Designing a minibinder for an OmpH family protein

The target is a bacterial outer membrane protein of the OmpH family. Its binding site is helical, with one stretch rich in alanine and threonine and another bearing an exposed tryptophan. All structures here are computed, and every verdict on binding is a prediction drawn from a modeled interface rather than a measurement.

Target sequence: MTYPIQALMLGITLALMLGCSSGDSKPGAVTVPPETTASKLELANQAQKKADVAMADYTYARKAEYIALMKQELAVIQTELDRLEAKVDATTGAEKAAAKTQLAAVRTQWTAAQARLDEAEAANESTWNDLKQVFSTSYDALKTSFETTRQWISDTIEP

Starting binder, 65 residues: SLNEKYRLEPDAVGDALKVLYRLMGKHRRQLAASSDGRERADLIRKIRIAQALIPMVLSVYAANQ

Predicted structure:
Amino acid sequence: MTYPIQALMLGITLALMLGCSSGDSKPGAVTVPPETTASKLELANQAQKKADVAMADYTYARKAEYIALMKQELAVIQTELDRLEAKVDATTGAEKAAAKTQLAAVRTQWTAAQARLDEAEAANESTWNDLKQVFSTSYDALKTSFETTRQWISDTIEP
Amino acid sequence: SLNEKYRLEPDAVGDALKVLYRLMGKHRRQLAASSDGRERADLIRKIRIAQALIPMVLSVYAANQ
């Protein structure tokens, strides 16, 4: 690795440099002594760690709102799946069985997303971000499948 | 796998895929015969929707095994 692009410039973020800054941006021949630079970097790292903890606390504190929103989204999709299934059941024609199979596939994904949401709801602060992401991936797949299947049924069954 | 309530059977999946391919073939023939821009755009959209459904049902079937 030829360059420490690991956001060293961001780890030096100007907020930390401003908090510990000598006000000197090294114009001309002035060099920052190694121990002074190391001190500023360590203070920057400590401040960043505190900010990360505060953000994690804030994000976890909003978990209940996220869970409630996603439960509502899943319920809306479930209601729409019930409506589409009733429409397909009332249809005659060669496409009926295929529409029922497509709806069953979406319901399988709905059940998986519900299970992932239940797991995310049980998360603690250290597991919340990972479990939220697992759910979010499952929900995105469900949403795409649902919308594609609804459009196909609209084109094929409900013209 | 998920619960058995929504289990996809191999024959049902196969039959659904046959319908999707048949409808895509119909839309492709209609597209080849069409010179109306709005009709052509609508047929292209329908073909793409069916194309998207094929991997969706197959991936759900595979995960449910």
């Amino acid at each position: 690795m030829t360059y420490p692009i690991q956001a060293l410039m961001l780890g030096i973020t100007l907020a930390l440099m401003l908090g510990c800054s000598s006000g000197d941006s090294k114009p001309g021949a002035v060099t920052v002594p190694p121990e002074t630079t190391a001190s500023k970097l360590e203070l920057a790292n400590q401040a960043q760690k505190k900010a990360d903890v505060a953000m994690a606390d804030y994000t976890y504190a909003r978990k209940a709102e996220y869970i409630a929103l996603m439960k509502q989204e899943l319920a809306v999709i479930q209601t729409e799946l019930d409506r589409l299934e009733a429409k397909v059941d009332a249809t005659t024609g060669a496409e009926k069985a295929a529409a029922k199979t497509q709806l069953a596939a979406v319901r399988t994904q709905w059940t998986a997303a519900q299970a992932r949401l239940d797991e995310a709801e049980a998360a603690n602060e250290s597991t919340w971000n990972d479990l939220k992401q697992v759910f979010s991936t499952s929900y995105d797949a469900l949403k795409t499948s649902f919308e594609t299947t609804r459009q196909w049924i609209s084109d094929t069954i409900e013209p | 796998s998920l619960n058995e309530k929504y289990r996809l059977e191999p024959d049902a999946v196969g039959d659904a895929l046959k319908v999707l391919y048949r409808l895509m073939g119909k839309h492709r023939r209609q597209l080849a015969a069409s010179s109306d821009g709005r009709e052509r755009a609508d047929l292209i959209r329908k073909i793409r929707i069916a194309q998207a459904l094929i991997p969706m049902v197959l991936s759900v079937y595979a995960a449910n095994q």

The site spans target residues A94 to T111 and S145 to T156, so any residue numbered 65 or below is the binder's. Each trial alters the incumbent, the best design so far.

What happens with I49->H and A52->S? In the binder's third helix, I49 rests on the target's Q151 and W152, while A52 only grazes T148. The pair comes out far behind in the prediction, with no reliable bound arrangement. Both changes add polarity, which may disturb the packing near W152, but their effects cannot be separated.

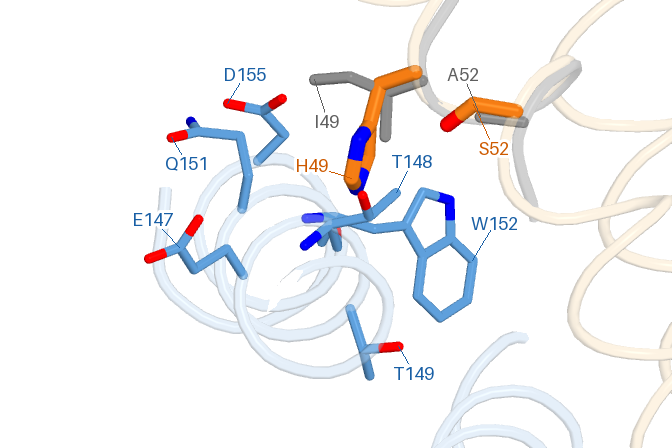
I49->H and A52->S overlaid on the earlier pose near T148, Q151 and W152, with old side chains gray, new ones orange and target residues blue. Each close-up shows one of several predicted models, with close polar atoms joined by dashes; the text goes by what most predictions agree on, which may be fewer bonds.

What does I49->D do alone? It replaces the isoleucine lying against Q151 and W152, and is predicted to impair binding severely. The model cannot place the binder with confidence. In this setting, losing a nonpolar contact and adding an acid near the target's D155 may be too costly.

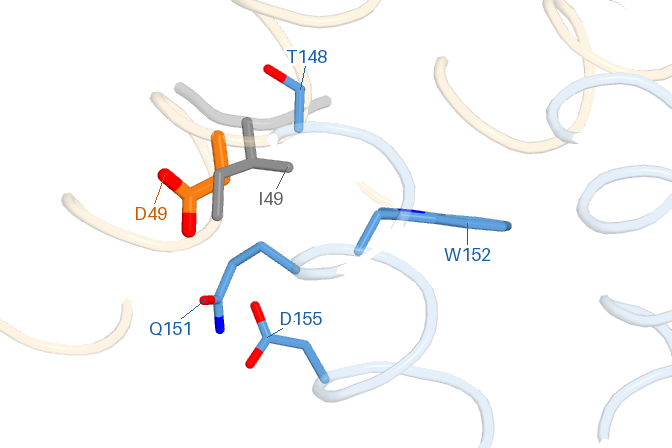
I49->D overlaid on the earlier pose near Q151, W152 and D155.

How do Y6->Q, R22->E and L53->Q fare together? Y6, in the first helix, touches R107 and has a backbone hydrogen bond to T108. R22, in the second, forms a salt bridge with E95, and L53, in the third, sits among Q102, T148, T149 and W152. The set is expected to hurt badly and yields no dependable pose. Repulsion from E95 and a polar group in leucine's niche are both plausible causes.

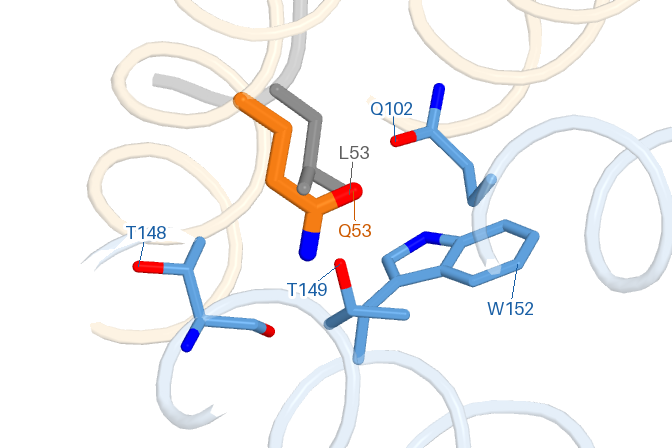
L53->Q overlaid on the earlier pose among Q102, T148, T149 and W152.

What about L23->F? This second-helix leucine leans on the target's W152. The change is predicted to be tolerated, with no real gain, so the incumbent stays. F23 touches W152 and T156, and the binder's V19 also reaches W152, yet the added contact appears to count for little.

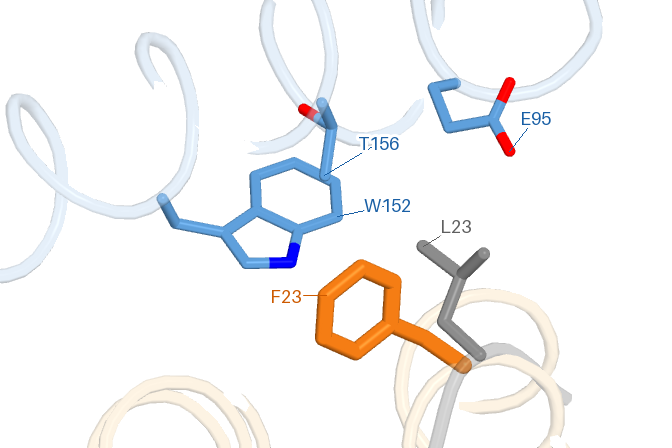
L23->F beside E95, W152 and T156.

What follows from A16->F? The alanine, also in the second helix, faces the target's A98 and T101. The variant comes out far ahead in the prediction and becomes the incumbent. F16 keeps both partners and extends to Q102 and W152, although V19 leaves E95 and L23 leaves W152. The ring probably fills space that a methyl group left empty.

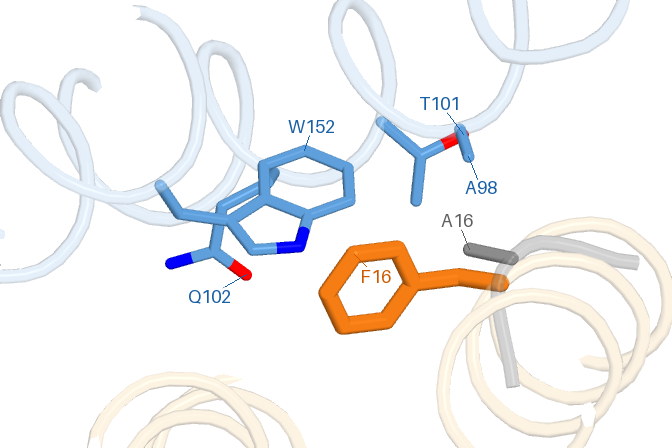
A16->F among A98, T101, Q102 and W152.

How does I49->D behave with F16 present? The isoleucine still lies on Q151 and W152. Again the change is predicted to be very damaging, and no trustworthy pose emerges. F16 by itself apparently cannot offset the loss.

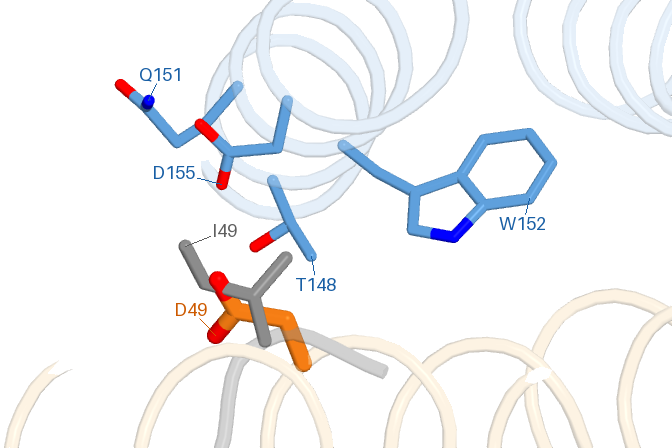
I49->D near Q151, W152 and D155.

What comes of Y6->N with R48->K? Y6 now touches A104 and R107 and retains its backbone bond to T108, while R48, in the third helix, has no lasting target contact. The pair falls far behind in the prediction, leaving the binder's placement uncertain. The tyrosine is the likelier cause, since only it engages the target.

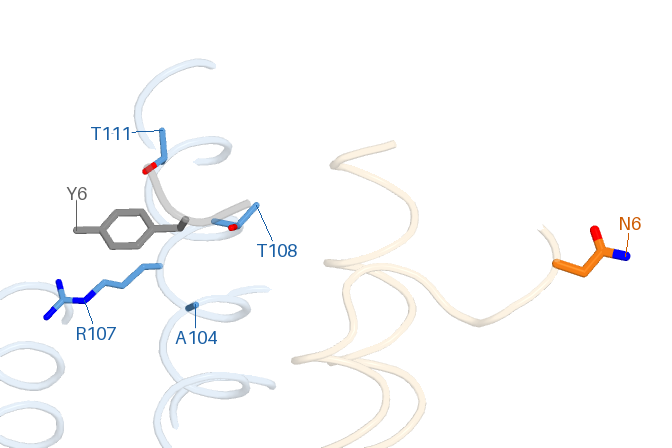
Y6->N overlaid on the earlier pose near A104, R107 and T108.

And Y6->N by itself? Exchanging the ring that lies along A104 and R107 is expected to hurt greatly, again without a convincing pose. R48->K is therefore not needed for the drop, and this incumbent seems to depend on the tyrosine's packing.

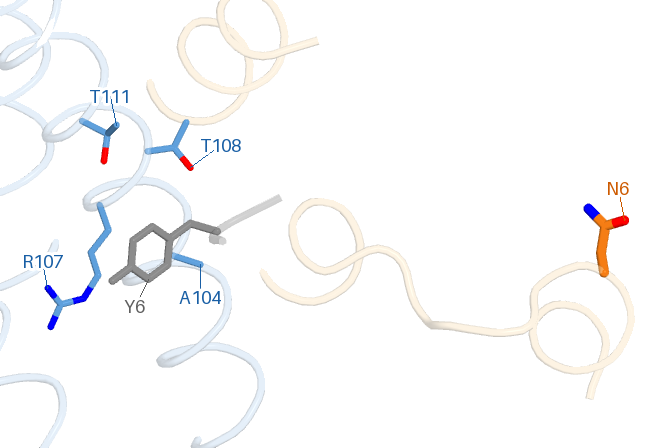
Y6->N overlaid on the earlier pose beside A104, R107 and T108.

What if Y6->N comes with L20->M and Q51->E? Y6 has the same partners, L20 in the second helix touches W152, and Q51 in the third makes no steady target contact. The trio is predicted to improve binding, and all three changes carry forward. N6 retains R107 and the backbone bond, M20 stays on W152, and E51 has no regular partner.

Elsewhere, L23 regains W152 as F16 loses it, L53 picks up T149, and M56 shifts from T144 and T148 to A105. Flexible methionine may let the interface resettle, but no single change can be credited, and the contacts do not explain why N6 is now acceptable.

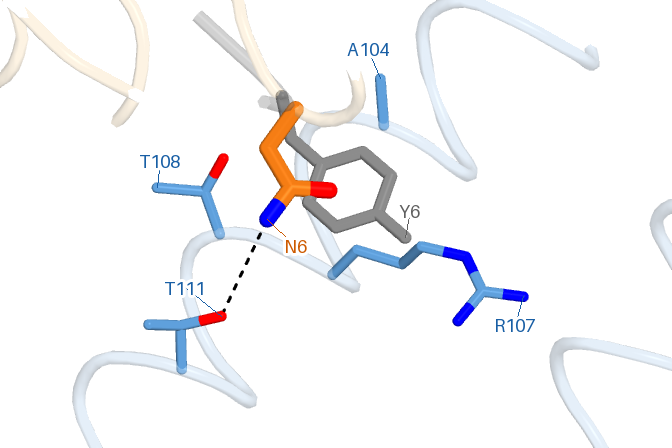
Y6->N beside A104, R107 and T108.

Where do N6->S, F16->V and R22->H lead? N6 meets R107 and T108, F16 covers A98, T101 and Q102, and R22 pairs with E95. The combination is predicted to be highly damaging, with no settled pose. Valine fills less space than phenylalanine and histidine is mostly uncharged, so lost packing and a lost salt bridge may both contribute.

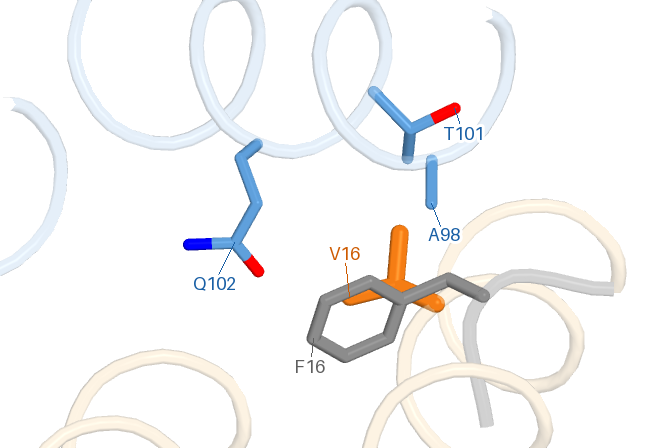
F16->V near A98, T101 and Q102.

What is the effect of L23->H? The leucine is again resting on W152. The variant comes out about level in the prediction and is not kept. H23 instead touches and hydrogen-bonds to E95, while V19 moves against W152, so one interaction may simply stand in for another.

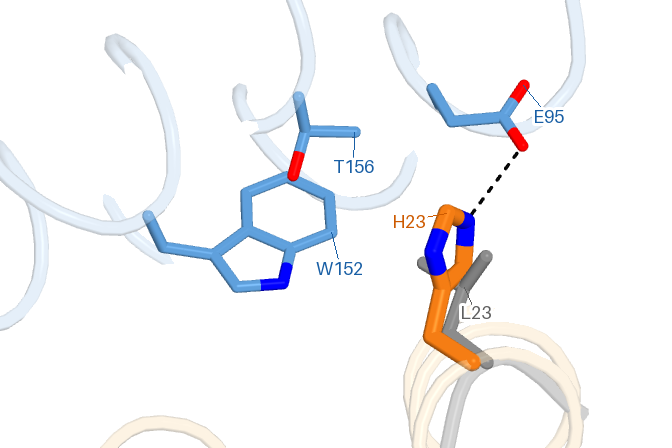
L23->H near E95, W152 and T156.

How does I49->D fare alongside N64->Q? I49 contacts Q151 and W152, and N64, at the end of the third helix, just brushes T108. The pair is predicted to be advantageous and gives the new incumbent. Q64 hydrogen-bonds to T108, while D49 touches T148 but lies near the like-charged D155. The binder's R45 gains Q151, and L8 loses A105.

Glutamine's longer reach may pay for an awkward aspartate. However, the incumbent has changed since I49->D was tried alone, so neither change has a clear claim to the gain.

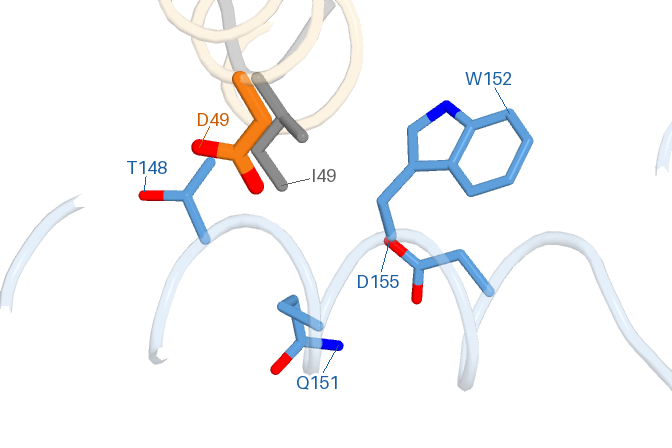
I49->D among T148, Q151, W152 and D155.

What does L23->I bring? The starting contact is leucine against W152. The change is expected neither to help nor to hurt, and the incumbent stands. I23 keeps W152 and V19 gains A94, consistent with a position that accepts several shapes.

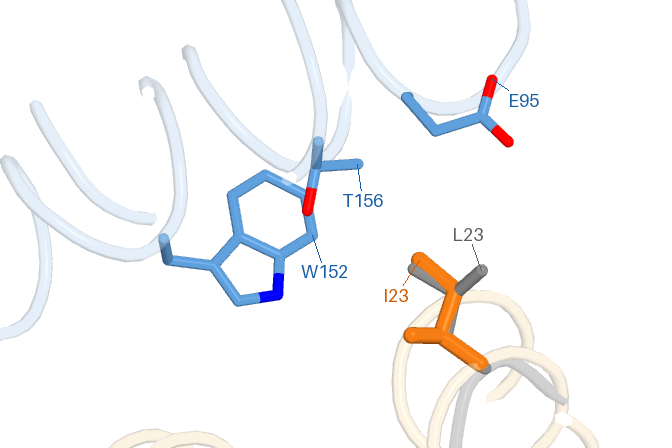
L23->I near E95, W152 and T156.

What happens with N6->Y, L8->R and L23->E? N6 touches A104 and R107, L8 in the loop after the first helix touches A104, and L23 touches W152. This set is predicted to impair binding sharply, and the model finds no secure pose. Tyrosine served in earlier designs, so suspicion falls on the two charges replacing leucines, though neither is isolated.

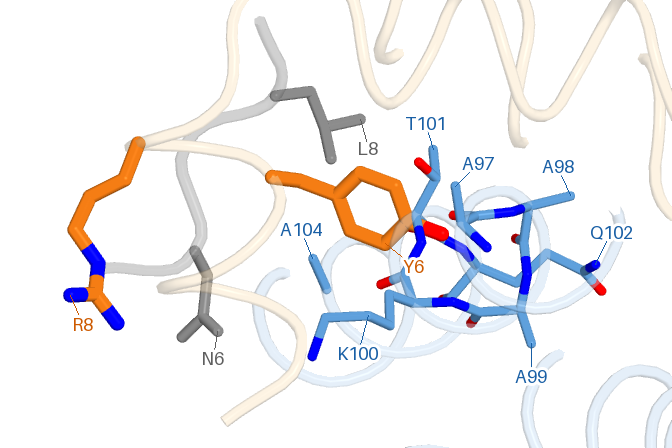
N6->Y and L8->R overlaid on the earlier pose near K100, T101 and A104.

What about N3->D? This first-helix asparagine hardly reaches the target's T111. The change is predicted to be tolerated, without benefit, and is not adopted. D3 is just as peripheral, which probably explains why its charge matters little.

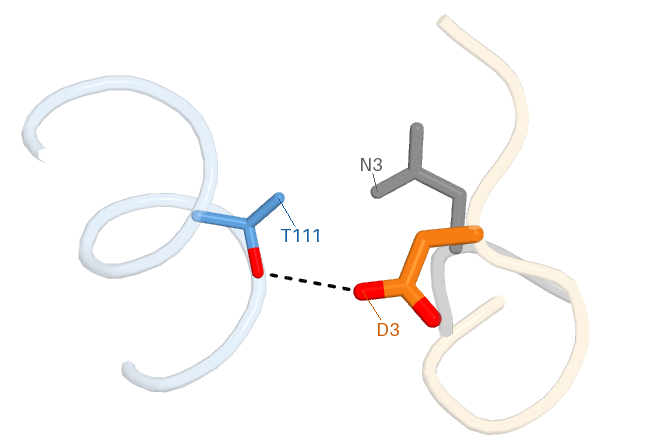
N3->D beside T111.

How do N6->V and L23->Y work out? The old residues lie against A104 and R107, and against W152, respectively. The pair comes out behind in the prediction. V6 touches R107 and has a backbone bond to T108, Y23 keeps W152, and V19 gains it. However, R22 loses its salt bridge with E95, a possible reason for the decline that cannot be pinned on either change.

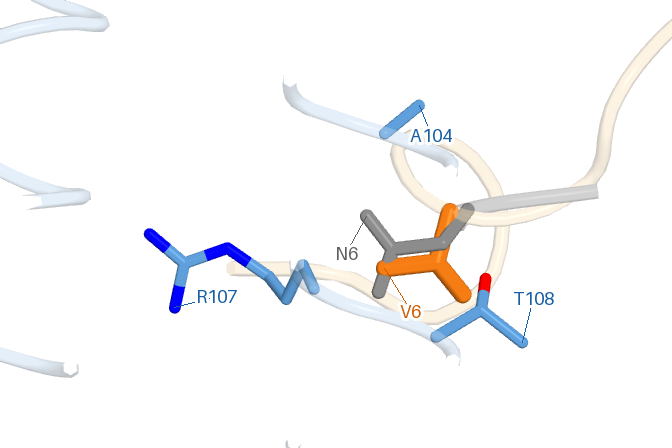
N6->V near A104, R107 and T108.

What does M20->F do? The methionine nestles against the target's W152. The swap is expected to hurt considerably. F20 touches both A98 and W152, but L23 loses the tryptophan. A rigid ring may crowd a spot that accommodates leucine and methionine.

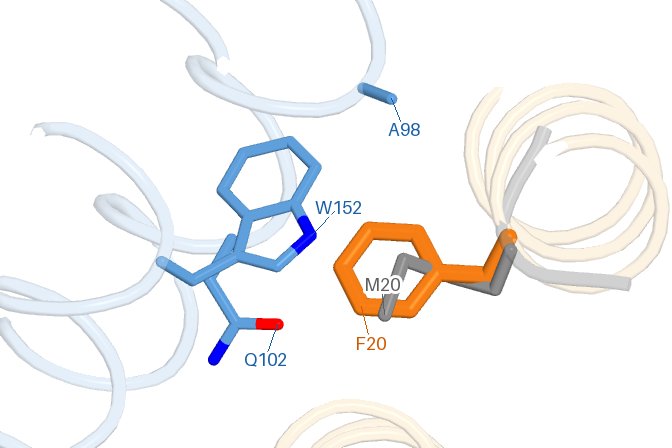
M20->F among A98, Q102 and W152.

What results from L8->N, L23->M and L53->Y? L8 contacts A104, L23 contacts W152, and L53 fits against T148, T149 and W152. The variant lands far behind in the prediction, with no credible pose. Tyrosine may be too bulky at 53, or asparagine too polar at 8.

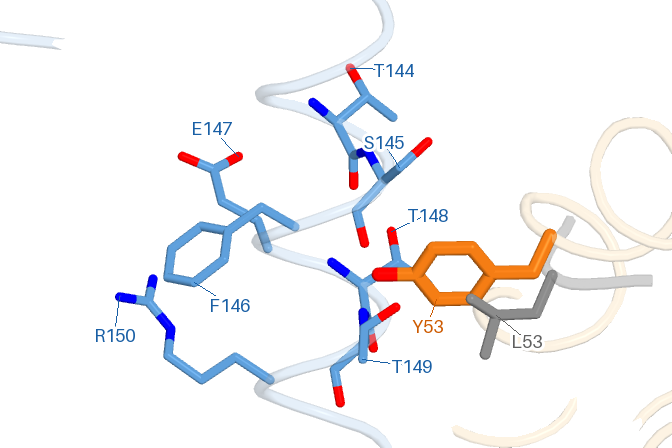
L53->Y overlaid on the earlier pose near S145, T148 and T149.

How do F16->Y, L53->Q and M56->Y turn out? F16 covers A98, T101 and Q102, L53 meets T148, T149 and W152, and M56, a turn further along, touches A105, Q109 and S145. Together they are predicted to be severely damaging, and the binder cannot be placed reliably. Each adds a polar group to a packed surface, so any of them could be responsible.

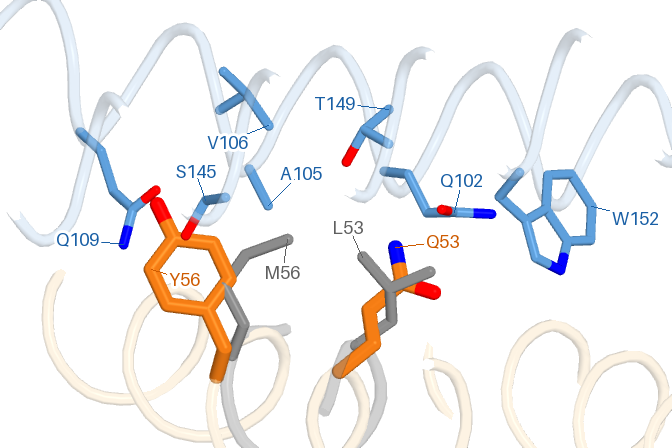
M56->Y and L53->Q overlaid on the earlier pose near Q102, A105, Q109, S145 and W152.

The best design overall carries Y6->N, A16->F, L20->M, I49->D, Q51->E and N64->Q. It comes out far ahead of the start in the prediction, with a confidently modeled interface.

Final sequence: SLNEKNRLEPDAVGDFLKVMYRLMGKHRRQLAASSDGRERADLIRKIRDAEALIPMVLSVYAAQQ

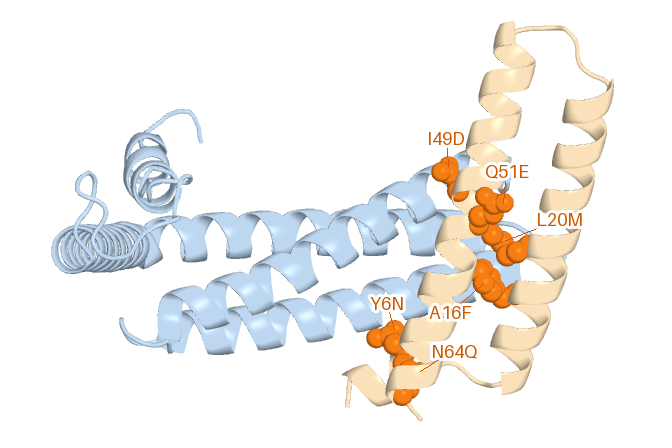
The final complex, with the target pale blue, the binder pale orange and side chains that differ from the start as orange spheres.

What does this target want from a binder? The predictions favor a nonpolar core, with phenylalanine at 16 over the target's A98, T101 and Q102, and methionine or leucine at 20 against W152. The binder's L53, M56, V57 and V60 extend that surface, and L8 covers A104, though none is tested alone. Around the core, the best model has salt bridges from R22 to E95 and R45 to D155, K46 against D155, and a hydrogen bond from Q64 to T108. Positions 3 and 23 allow some variety.

The predictions disfavor phenylalanine at 20, along with combinations that put polar side chains at 8 or 53 or give up the arginine at 22. Asparagine at 6 and aspartate at 49 are best avoided as isolated changes: each is predicted to be damaging alone and enters the best design only with companions.